Reading a minibinder interface on a class II aldolase/adducin domain protein

An arginine near the start of the target chain stands out at this site, ringed by hydrophobic and charged side chains from the binder. Nearby lie a helical segment and a largely hydrophobic sheet edged with polar loops. The target is a class II aldolase/adducin N-terminal domain-containing protein from a Chloroflexota bacterium, and the binder is a helical miniprotein of 94 residues. All structures and binding changes here are computed predictions, not experimental observations.

Target sequence: MLIREQPATELTVATRILARAGALAPEGRITLRLHDVLYVAGRGVSSHTMTPYDIVSILLADGTPLFGVPPDDVDEYVAAHRDARGAESVGRGSDGVIVAALSLRACATALVARRRGEPGPDAASLERVWEELVADARISGALIGAFPNDP

Starting binder sequence: SLLDEAEKDLSPNQKALREFYSVFYDSLKAFSKENGISYKLAAKITQNFILGPEKDKEKTIEKLAKELAKEVSKEMIREVIDFFRSAEDKAFNQ

Predicted starting complex, target first:
Amino acid sequence: MLIREQPATELTVATRILARAGALAPEGRITLRLHDVLYVAGRGVSSHTMTPYDIVSILLADGTPLFGVPPDDVDEYVAAHRDARGAESVGRGSDGVIVAALSLRACATALVARRRGEPGPDAASLERVWEELVADARISGALIGAFPNDP
Amino acid sequence: SLLDEAEKDLSPNQKALREFYSVFYDSLKAFSKENGISYKLAAKITQNFILGPEKDKEKTIEKLAKELAKEVSKEMIREVIDFFRSAEDKAFNQ
């Protein structure tokens, strides 16, 4: 796997998991920040059918689109990242509330837990909960078509 | 694997990825100053290479040369992409 492909891959898996769980607001997104670049699904992209080719990037410092057409609510994600400087990920939950977390996996699992009315996983259980969500997404077919170039 | 992560300790692959992009974007700023291209434009070229559906380097350069003809030369586009590829190779092939 090439390093340049990994941000798109990670974001796609997280988004498909959230879609299956109903954990995103309509047209809501989850983000990934790497240094001063923010990655997010582009305008009009369905969370159920998202692929790595649907990802856009924004320069966080001033909101400049670097690649693709950002979602309509991009300024809210940019503002959330500026307010939560340590956060690598934010996402708009099914109730419209933006959740911020230190990692993409932590954000995704917190959004699923929020949708279910549960507390999010603690640090010790995060990897197990994430792996369970991925396994469920694979068994259910939620990841079908996400990686068209994978064997 | 992207699936191997704990919140307190990022997996080795995720840590390497974050470190690579942090170092790369800082070095891209220096490259931009040295070569007379704005950081935003250099970052835009890099992101088009990273995220674009076209994975062939030469085809990407031709596409970007047409799209950015008023802003940057084809040779500068190549230099930015080569800079990224060199950084990638150093981080993961050496």
């Amino acid at each position: 796997m090439l390093i340049r492909e990994q941000p798109a891959t990670e974001l796609t898996v997280a988004t498909r998991i959230l879609a299956r769980a109903g954990a995103l607001a309509p047209e809501g997104r989850i983000t990934l920040r790497l240094h001063d670049v923010l990655y997010v699904a582009g305008r009009g992209v369905s969370s159920h059918t998202m692929t790595p080719y649907d990802i856009v990037s924004i320069l966080l410092a001033d909101g400049t689109p670097l690649f693709g057409v950002p979602p309509d609510d991009v300024d809210e994600y940019v503002a959330a990242h500026r307010d939560a400087r340590g956060a690598e990920s934010v996402g708009r939950g099914s109730d419209g509330v933006i959740v911020a977390a230190l990692s993409l996996r932590a954000c995704a699992t917190a959004l699923v837990a929020r949708r279910r009315g549960e507390p999010g996983p603690d640090a010790a259980s995060l990897e197990r909960v994430w792996e369970e969500l991925v396994a469920d997404a694979r068994i259910s077919g939620a990841l079908i078509g996400a990686f068209p170039n994978d064997p | 694997s992207l699936l191997d992560e704990a919140e307190k300790d990022l997996s080795p692959n995720q840590k390497a990825l974050r470190e690579f992009y942090s170092v790369f974007y800082d070095s891209l700023k220096a490259f931009s100053k040295e070569n007379g291209i704005s950081y935003k434009l250099a970052a835009k070229i890099t992101q088009n290479f990273i995220l674009g559906p076209e994975k062939d380097k030469e085809k990407t350069i031709e596409k970007l040369a047409k799209e950015l003809a008023k802003e940057v030369s084809k040779e500068m586009i190549r230099e930015v992409i080569d800079f990224f590829r060199s950084a990638e190779d150093k981080a993961f092939n050496q």

Each step makes one or more substitutions in the parent sequence, meaning the best-ranked binder up to that point, and is compared with it.

Step 1. F92I, in helix 5, gives a large predicted gain. The binder's Phe92 rests against target Ile3, whereas the smaller isoleucine only grazes target Leu2. Binder Glu88 also comes to pack against target Arg4, while binder Pro53 leaves target Tyr53. Removing the ring may let helix 5 settle more comfortably beside the arginine. This variant becomes the parent sequence.

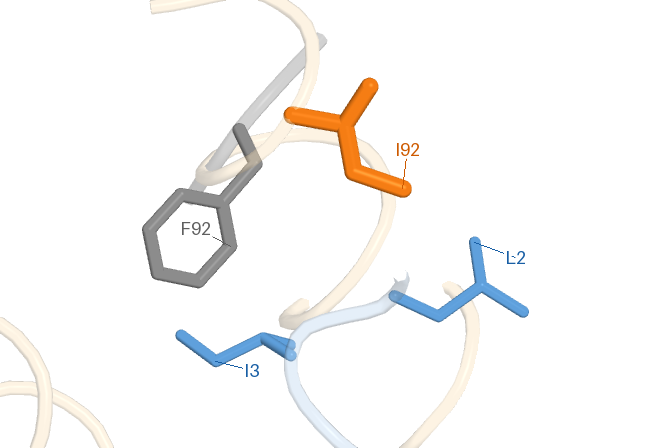
F92I beside target Leu2 and Ile3, with the old side chain in gray, the new one in orange and target residues in blue. In every panel, a dashed line is a polar contact in that particular model; the text goes by what most predictions agree on, which may be fewer bonds.

Step 2. A6T with E88D ranks worse. Binder Glu88 packs against target Ile3 and Arg4 and forms a salt bridge with the latter; aspartate replaces all this with a hydrogen bond to the Ile3 backbone. Thr6, in helix 1, merely brushes target Leu102. The shorter acid probably cannot reach the arginine's charge, although the substitutions are not tested separately. Neither is kept.

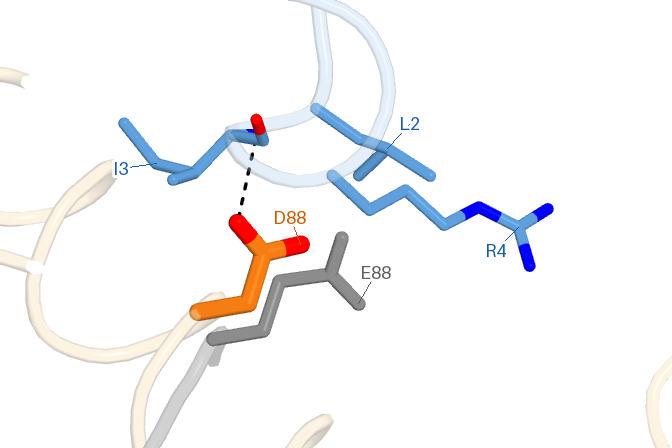
E88D with target Leu2, Ile3 and Arg4.

Step 3. L3A, A43S and N48D together have a strongly negative predicted effect and are dropped. The variant cannot be placed reliably on the target, leaving only the old contacts to interpret. In helix 3, Ala43 lies against target Leu66 and Asn48 against target Phe67, while binder Leu3 has no lasting contact. Added polarity and charge beside that hydrophobic pair are plausible causes.

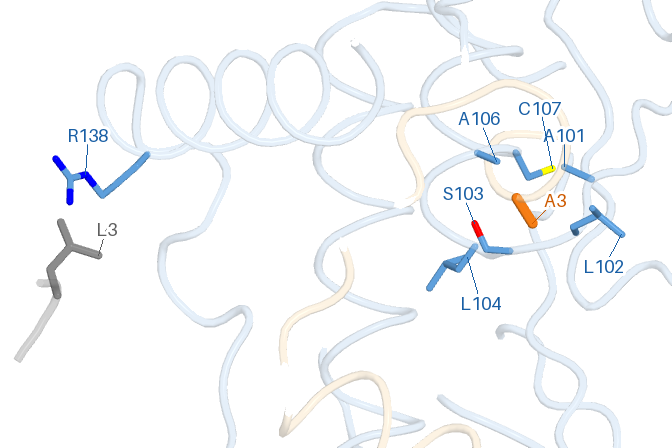
L3A laid onto the parent's pose, with target residues including Leu102, Ser103 and Ala106.

Step 4. K44W plus G52V is far inferior by the score, so the parent sequence stands. Binder Lys44 packs against target Leu66, and Gly52, in the loop after helix 3, skims target Phe67. The variant has no dependable pose. Tryptophan could crowd the sheet, or valine could strain a turn that needs glycine's flexibility.

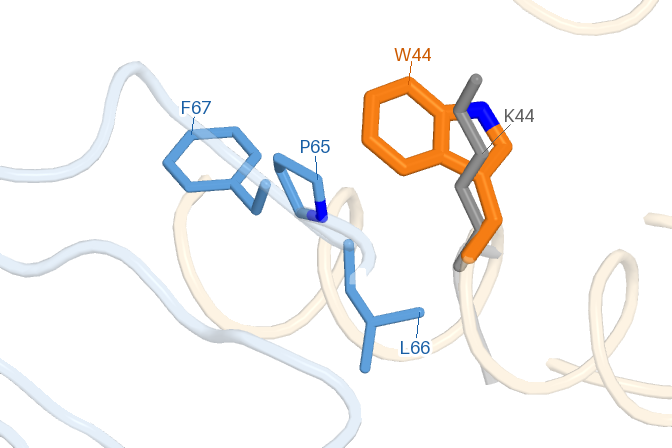
K44W laid onto the parent's pose, beside target Pro65, Leu66 and Phe67.

Step 5. L10M and Y21F are predicted to be tolerated, ranking about level with the parent sequence. In helix 2, Phe21 retains tyrosine's packing against target Pro7 and Leu34 but loses its hydrogen bond to the target Ile3 backbone. The binder's loop residue 10 gains only faint contact with target Glu88 and Leu102. The ring at position 21 seems to matter more than its hydroxyl. The pair is not carried forward.

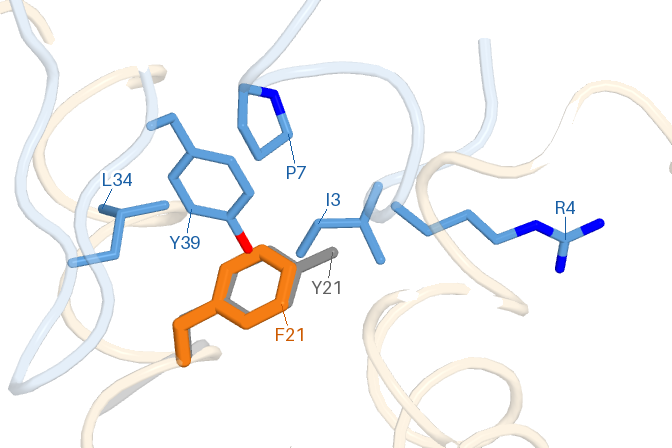
Y21F among target Ile3, Arg4, Pro7, Leu34 and Tyr39.

Step 6. F20M with S22D, both in helix 2, ranks better. Asp22 hydrogen-bonds to target His35, which serine hardly reaches, while Met20 gives up phenylalanine's contact with target Ile3. Among other adjustments, binder Lys55 gains a salt bridge to target Glu5, and binder Tyr21 and Tyr25 lose hydrogen bonds. The new partner for histidine may help, but neither substitution is isolated. Both enter the parent sequence.

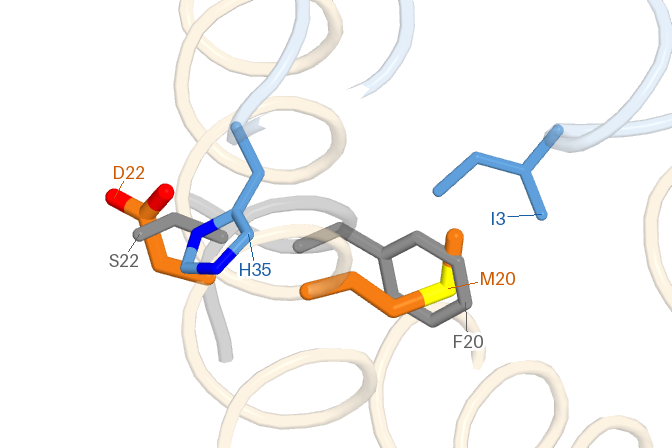
S22D and F20M with target Ile3 and His35.

Step 7. Y25Q and K29T bring a large predicted loss and are discarded. In the parent's helix 2, Tyr25 covers target His35 and Val37, and Lys29 lightly touches target His35 and Asp36. No trustworthy pose emerges for the variant. Losing the broad aromatic surface is the likelier cause, though threonine could also weaken the helix.

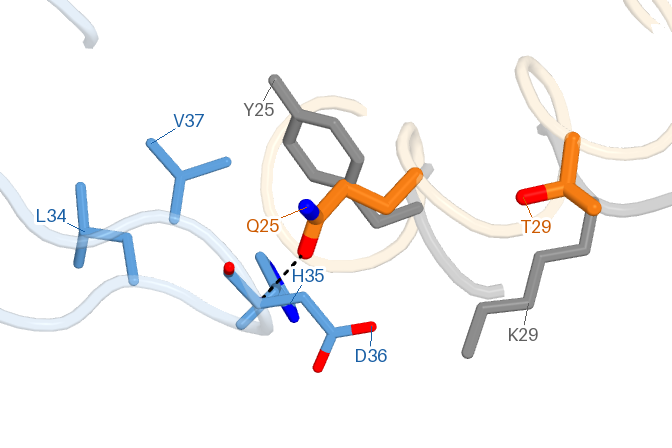
Y25Q and K29T near target Leu34, His35, Asp36 and Val37.

Step 8. I92F, restoring the starting residue, has a negative predicted effect. Here both side chains pack against target Ile3, so the contacts do not explain the difference. The direction agrees with step 1, suggesting that a branched aliphatic side chain fits better than a ring. Ile92 stays.

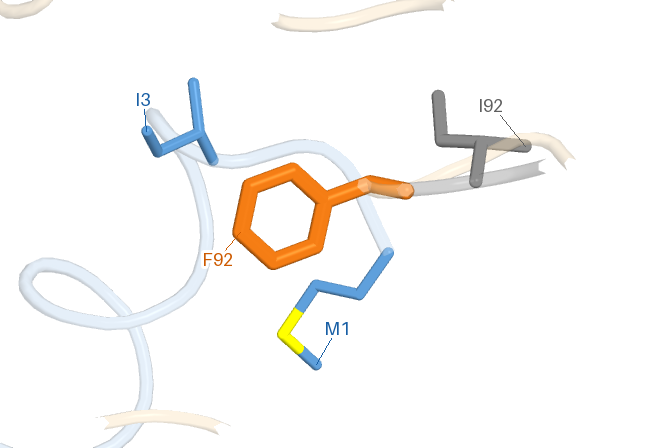
I92F beside target Met1 and Ile3.

Step 9. K55W, in the loop after helix 3, ranks far worse. Lysine's salt bridge to target Glu5 gives way to tryptophan packing against target Met1. The binder shifts, its Phe49 and Glu88 losing contacts with target Arg4 and its Ile92 leaving target Ile3. The bulky ring apparently gains a local contact at the expense of the wider fit. Lys55 is retained.

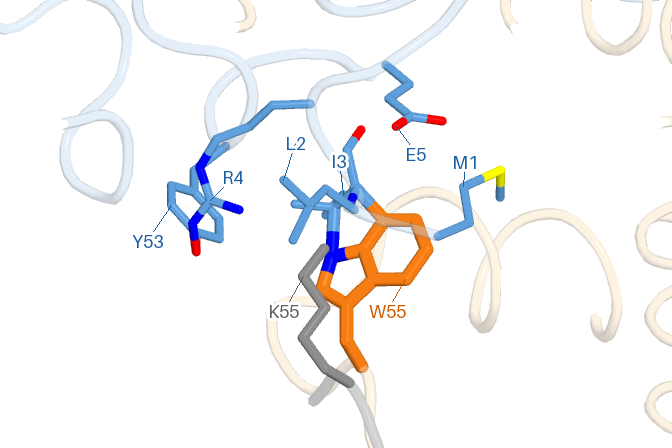
K55W with target Met1 through Glu5 and Tyr53.

Step 10. L17V, D26I and R85L are predicted to be advantageous together. In helix 2, Val17 preserves the packing against target Ile3 and Pro7, and Ile26 exchanges a hydrogen bond to target His35 for packing. In helix 5, Leu85 removes a positive charge close to target Arg4 and scarcely touches it. Binder Asp9, Asn13 and Tyr21 also gain contacts. Relief of repulsion is an attractive explanation, but the credit belongs to the set, which joins the parent sequence.

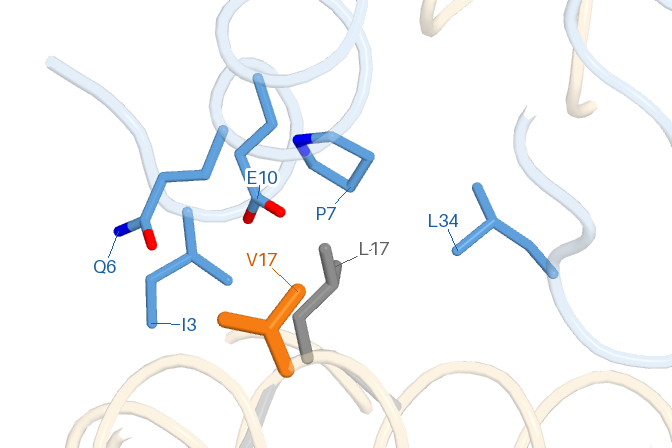
L17V among target Ile3, Gln6, Pro7, Glu10 and Leu34.

Step 11. V17M with F49Q is inferior by the score and is set aside. Binder Met17 keeps target Pro7 but trades Ile3 for Gln6 and Leu34, and binder Asn13 loses its hydrogen bond to that glutamine. In helix 3, Gln49 hardly meets target Arg4, against which phenylalanine packs. Aromatic rings suit arginine's long, flat-ended side chain, so this loss may contribute.

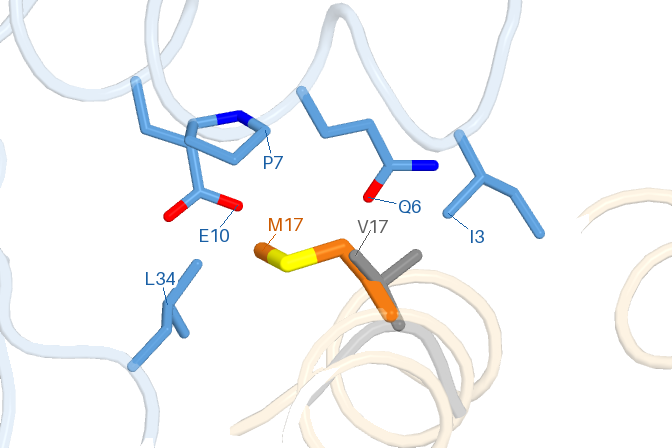
V17M among target Ile3, Gln6, Pro7, Glu10 and Leu34.

Step 12. D9F, K40F and F84E are predicted to be severely damaging. In the parent, Asp9 in helix 1 hydrogen-bonds to target Ser103; Lys40 in helix 3 lies along target Leu59 and Thr64 and pairs with Asp62; and Phe84 in helix 5 packs against target Arg4. The pose moves, and none of the replacements holds a steady contact. With separate patches disturbed at once, the cost cannot be apportioned. None is kept.

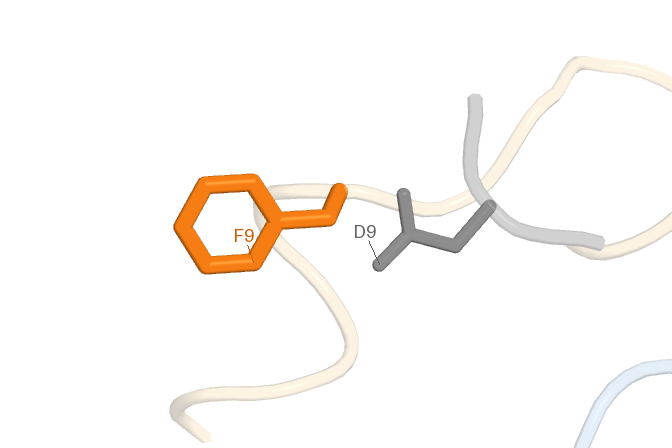
D9F with the old binder laid onto the new pose, where no target residue is close enough to be drawn.

Step 13. Q47F, in helix 3, produces a predicted loss. Phenylalanine touches the same target residues as glutamine, namely Val37, Tyr39, Ser57 and Leu66, but cannot make its hydrogen bonds to Tyr39 and Ser57. These hydroxyls, set within a hydrophobic surface, appear to need a polar partner. Gln47 remains.

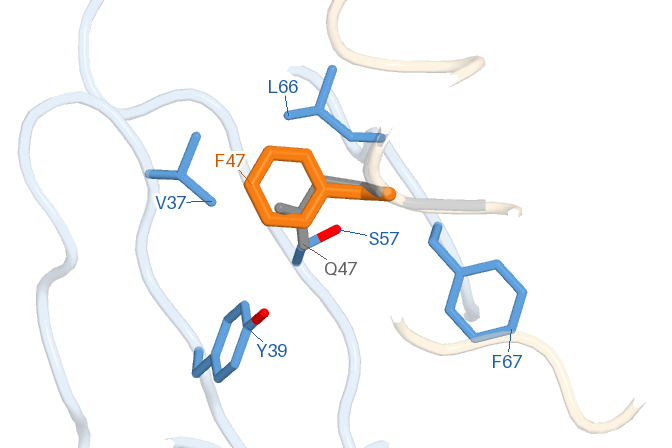
Q47F against target Val37, Tyr39, Ser57, Leu66 and Phe67.

Step 14. For E88F, the predicted effect is strongly negative. The ring packs against target Ile3 and Arg4, but glutamate's salt bridge to Arg4 and hydrogen bond to its backbone disappear. The binder repositions, and its Asp9 loses target Ser103 and Leu126. Read alongside step 2, this suggests that the position needs both negative charge and reach. The parent sequence keeps Glu88.

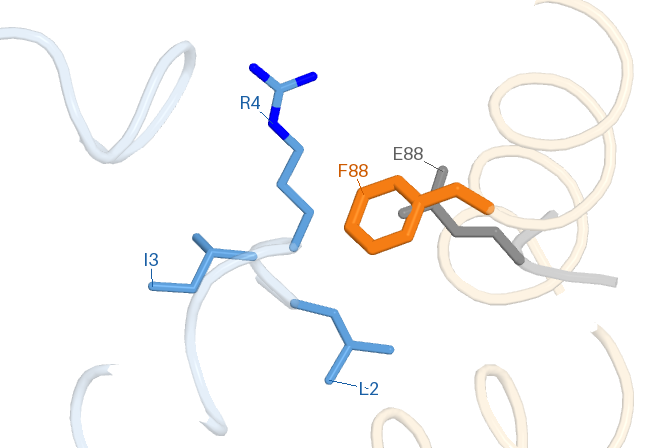
E88F with target Leu2, Ile3 and Arg4.

Step 15. Q47M, F49R and A91Y together rank far worse and are not adopted. With no reliable pose, the reasons are conjecture. Methionine cannot reproduce glutamine's hydrogen bonds to target Tyr39 and Ser57, and binder Arg49 would put a like charge beside target Arg4. Tyr91 adds bulk in helix 5, where alanine just reaches target Ile3.

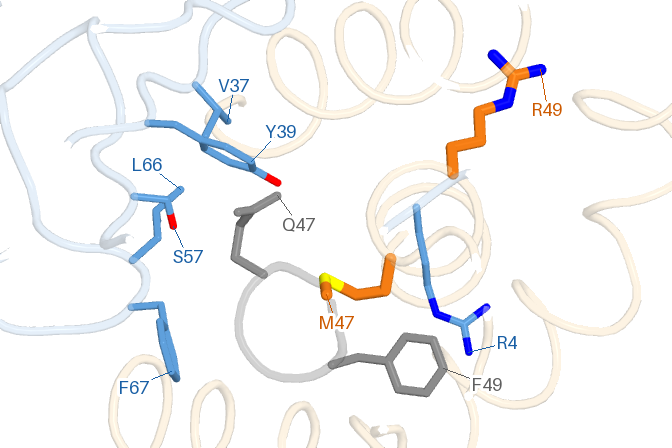
Q47M and F49R laid onto the parent's pose, with target residues including Arg4, Tyr39 and Ser57.

Step 16. L51Q, in helix 3, has an essentially neutral predicted effect. Like leucine, glutamine packs against target Tyr39 and Phe67, but it swaps packing against target Ile55 for hydrogen bonds to that residue's backbone and to target Ser57. Binder Gln47 meanwhile loses its own bond to Ser57, so the changes may cancel. The parent sequence is unchanged.

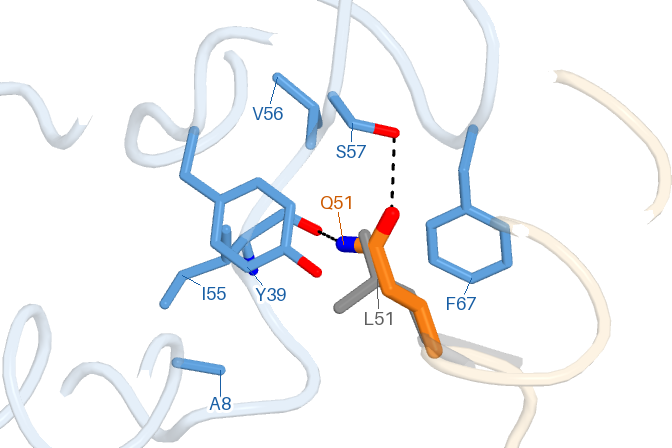
L51Q among target Ala8, Tyr39, Ile55, Val56, Ser57 and Phe67.

The best design overall comes from step 10 and carries L17V, F20M, S22D, D26I, R85L and F92I. It ranks far better than the start, and its interface is predicted with confidence.

Final binder sequence: SLLDEAEKDLSPNQKAVREMYDVFYISLKAFSKENGISYKLAAKITQNFILGPEKDKEKTIEKLAKELAKEVSKEMIREVIDFFLSAEDKAINQ

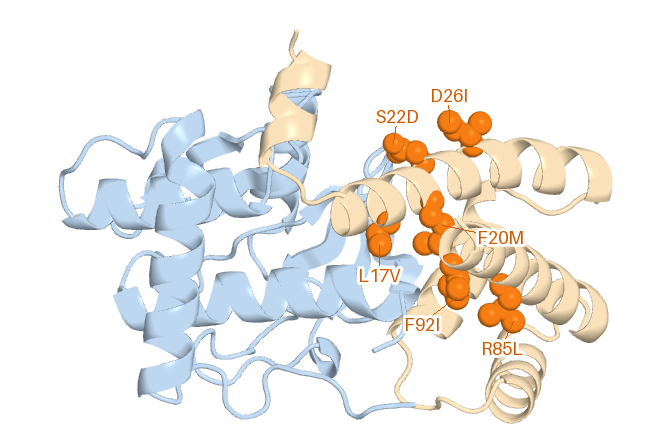
The whole final complex, with the target in pale blue, the binder in pale orange and side chains that differ from the start as orange spheres.

What does this target want from a binder? Around target Arg4, the predictions favor a glutamate at binder position 88, with hydrophobic packing from Phe49, Ile50 and Phe84. They prefer isoleucine to phenylalanine at 92, beside target Ile3, and lysine to tryptophan at 55. Positive charge at 49 or 85 seems best avoided, although that evidence comes from combined substitutions.

On the target's sheet, the predictions favor a side chain at binder position 47 that both packs and hydrogen-bonds, as glutamine does with target Tyr39 and Ser57. Position 51 accepts leucine or glutamine. Grouped substitutions also argue for keeping binder Lys40 opposite target Asp62, and for caution with added bulk or negative charge beside target Leu66 and Phe67.

Along helix 2, where all the evidence comes from combinations, the favored pattern is a compact hydrophobic residue at 17, aromatic rings at 21 and 25, and a hydrogen-bond partner for target His35 at 22. Across the interface, the predictions most consistently disfavor replacing a well-paired polar side chain with a large aromatic one.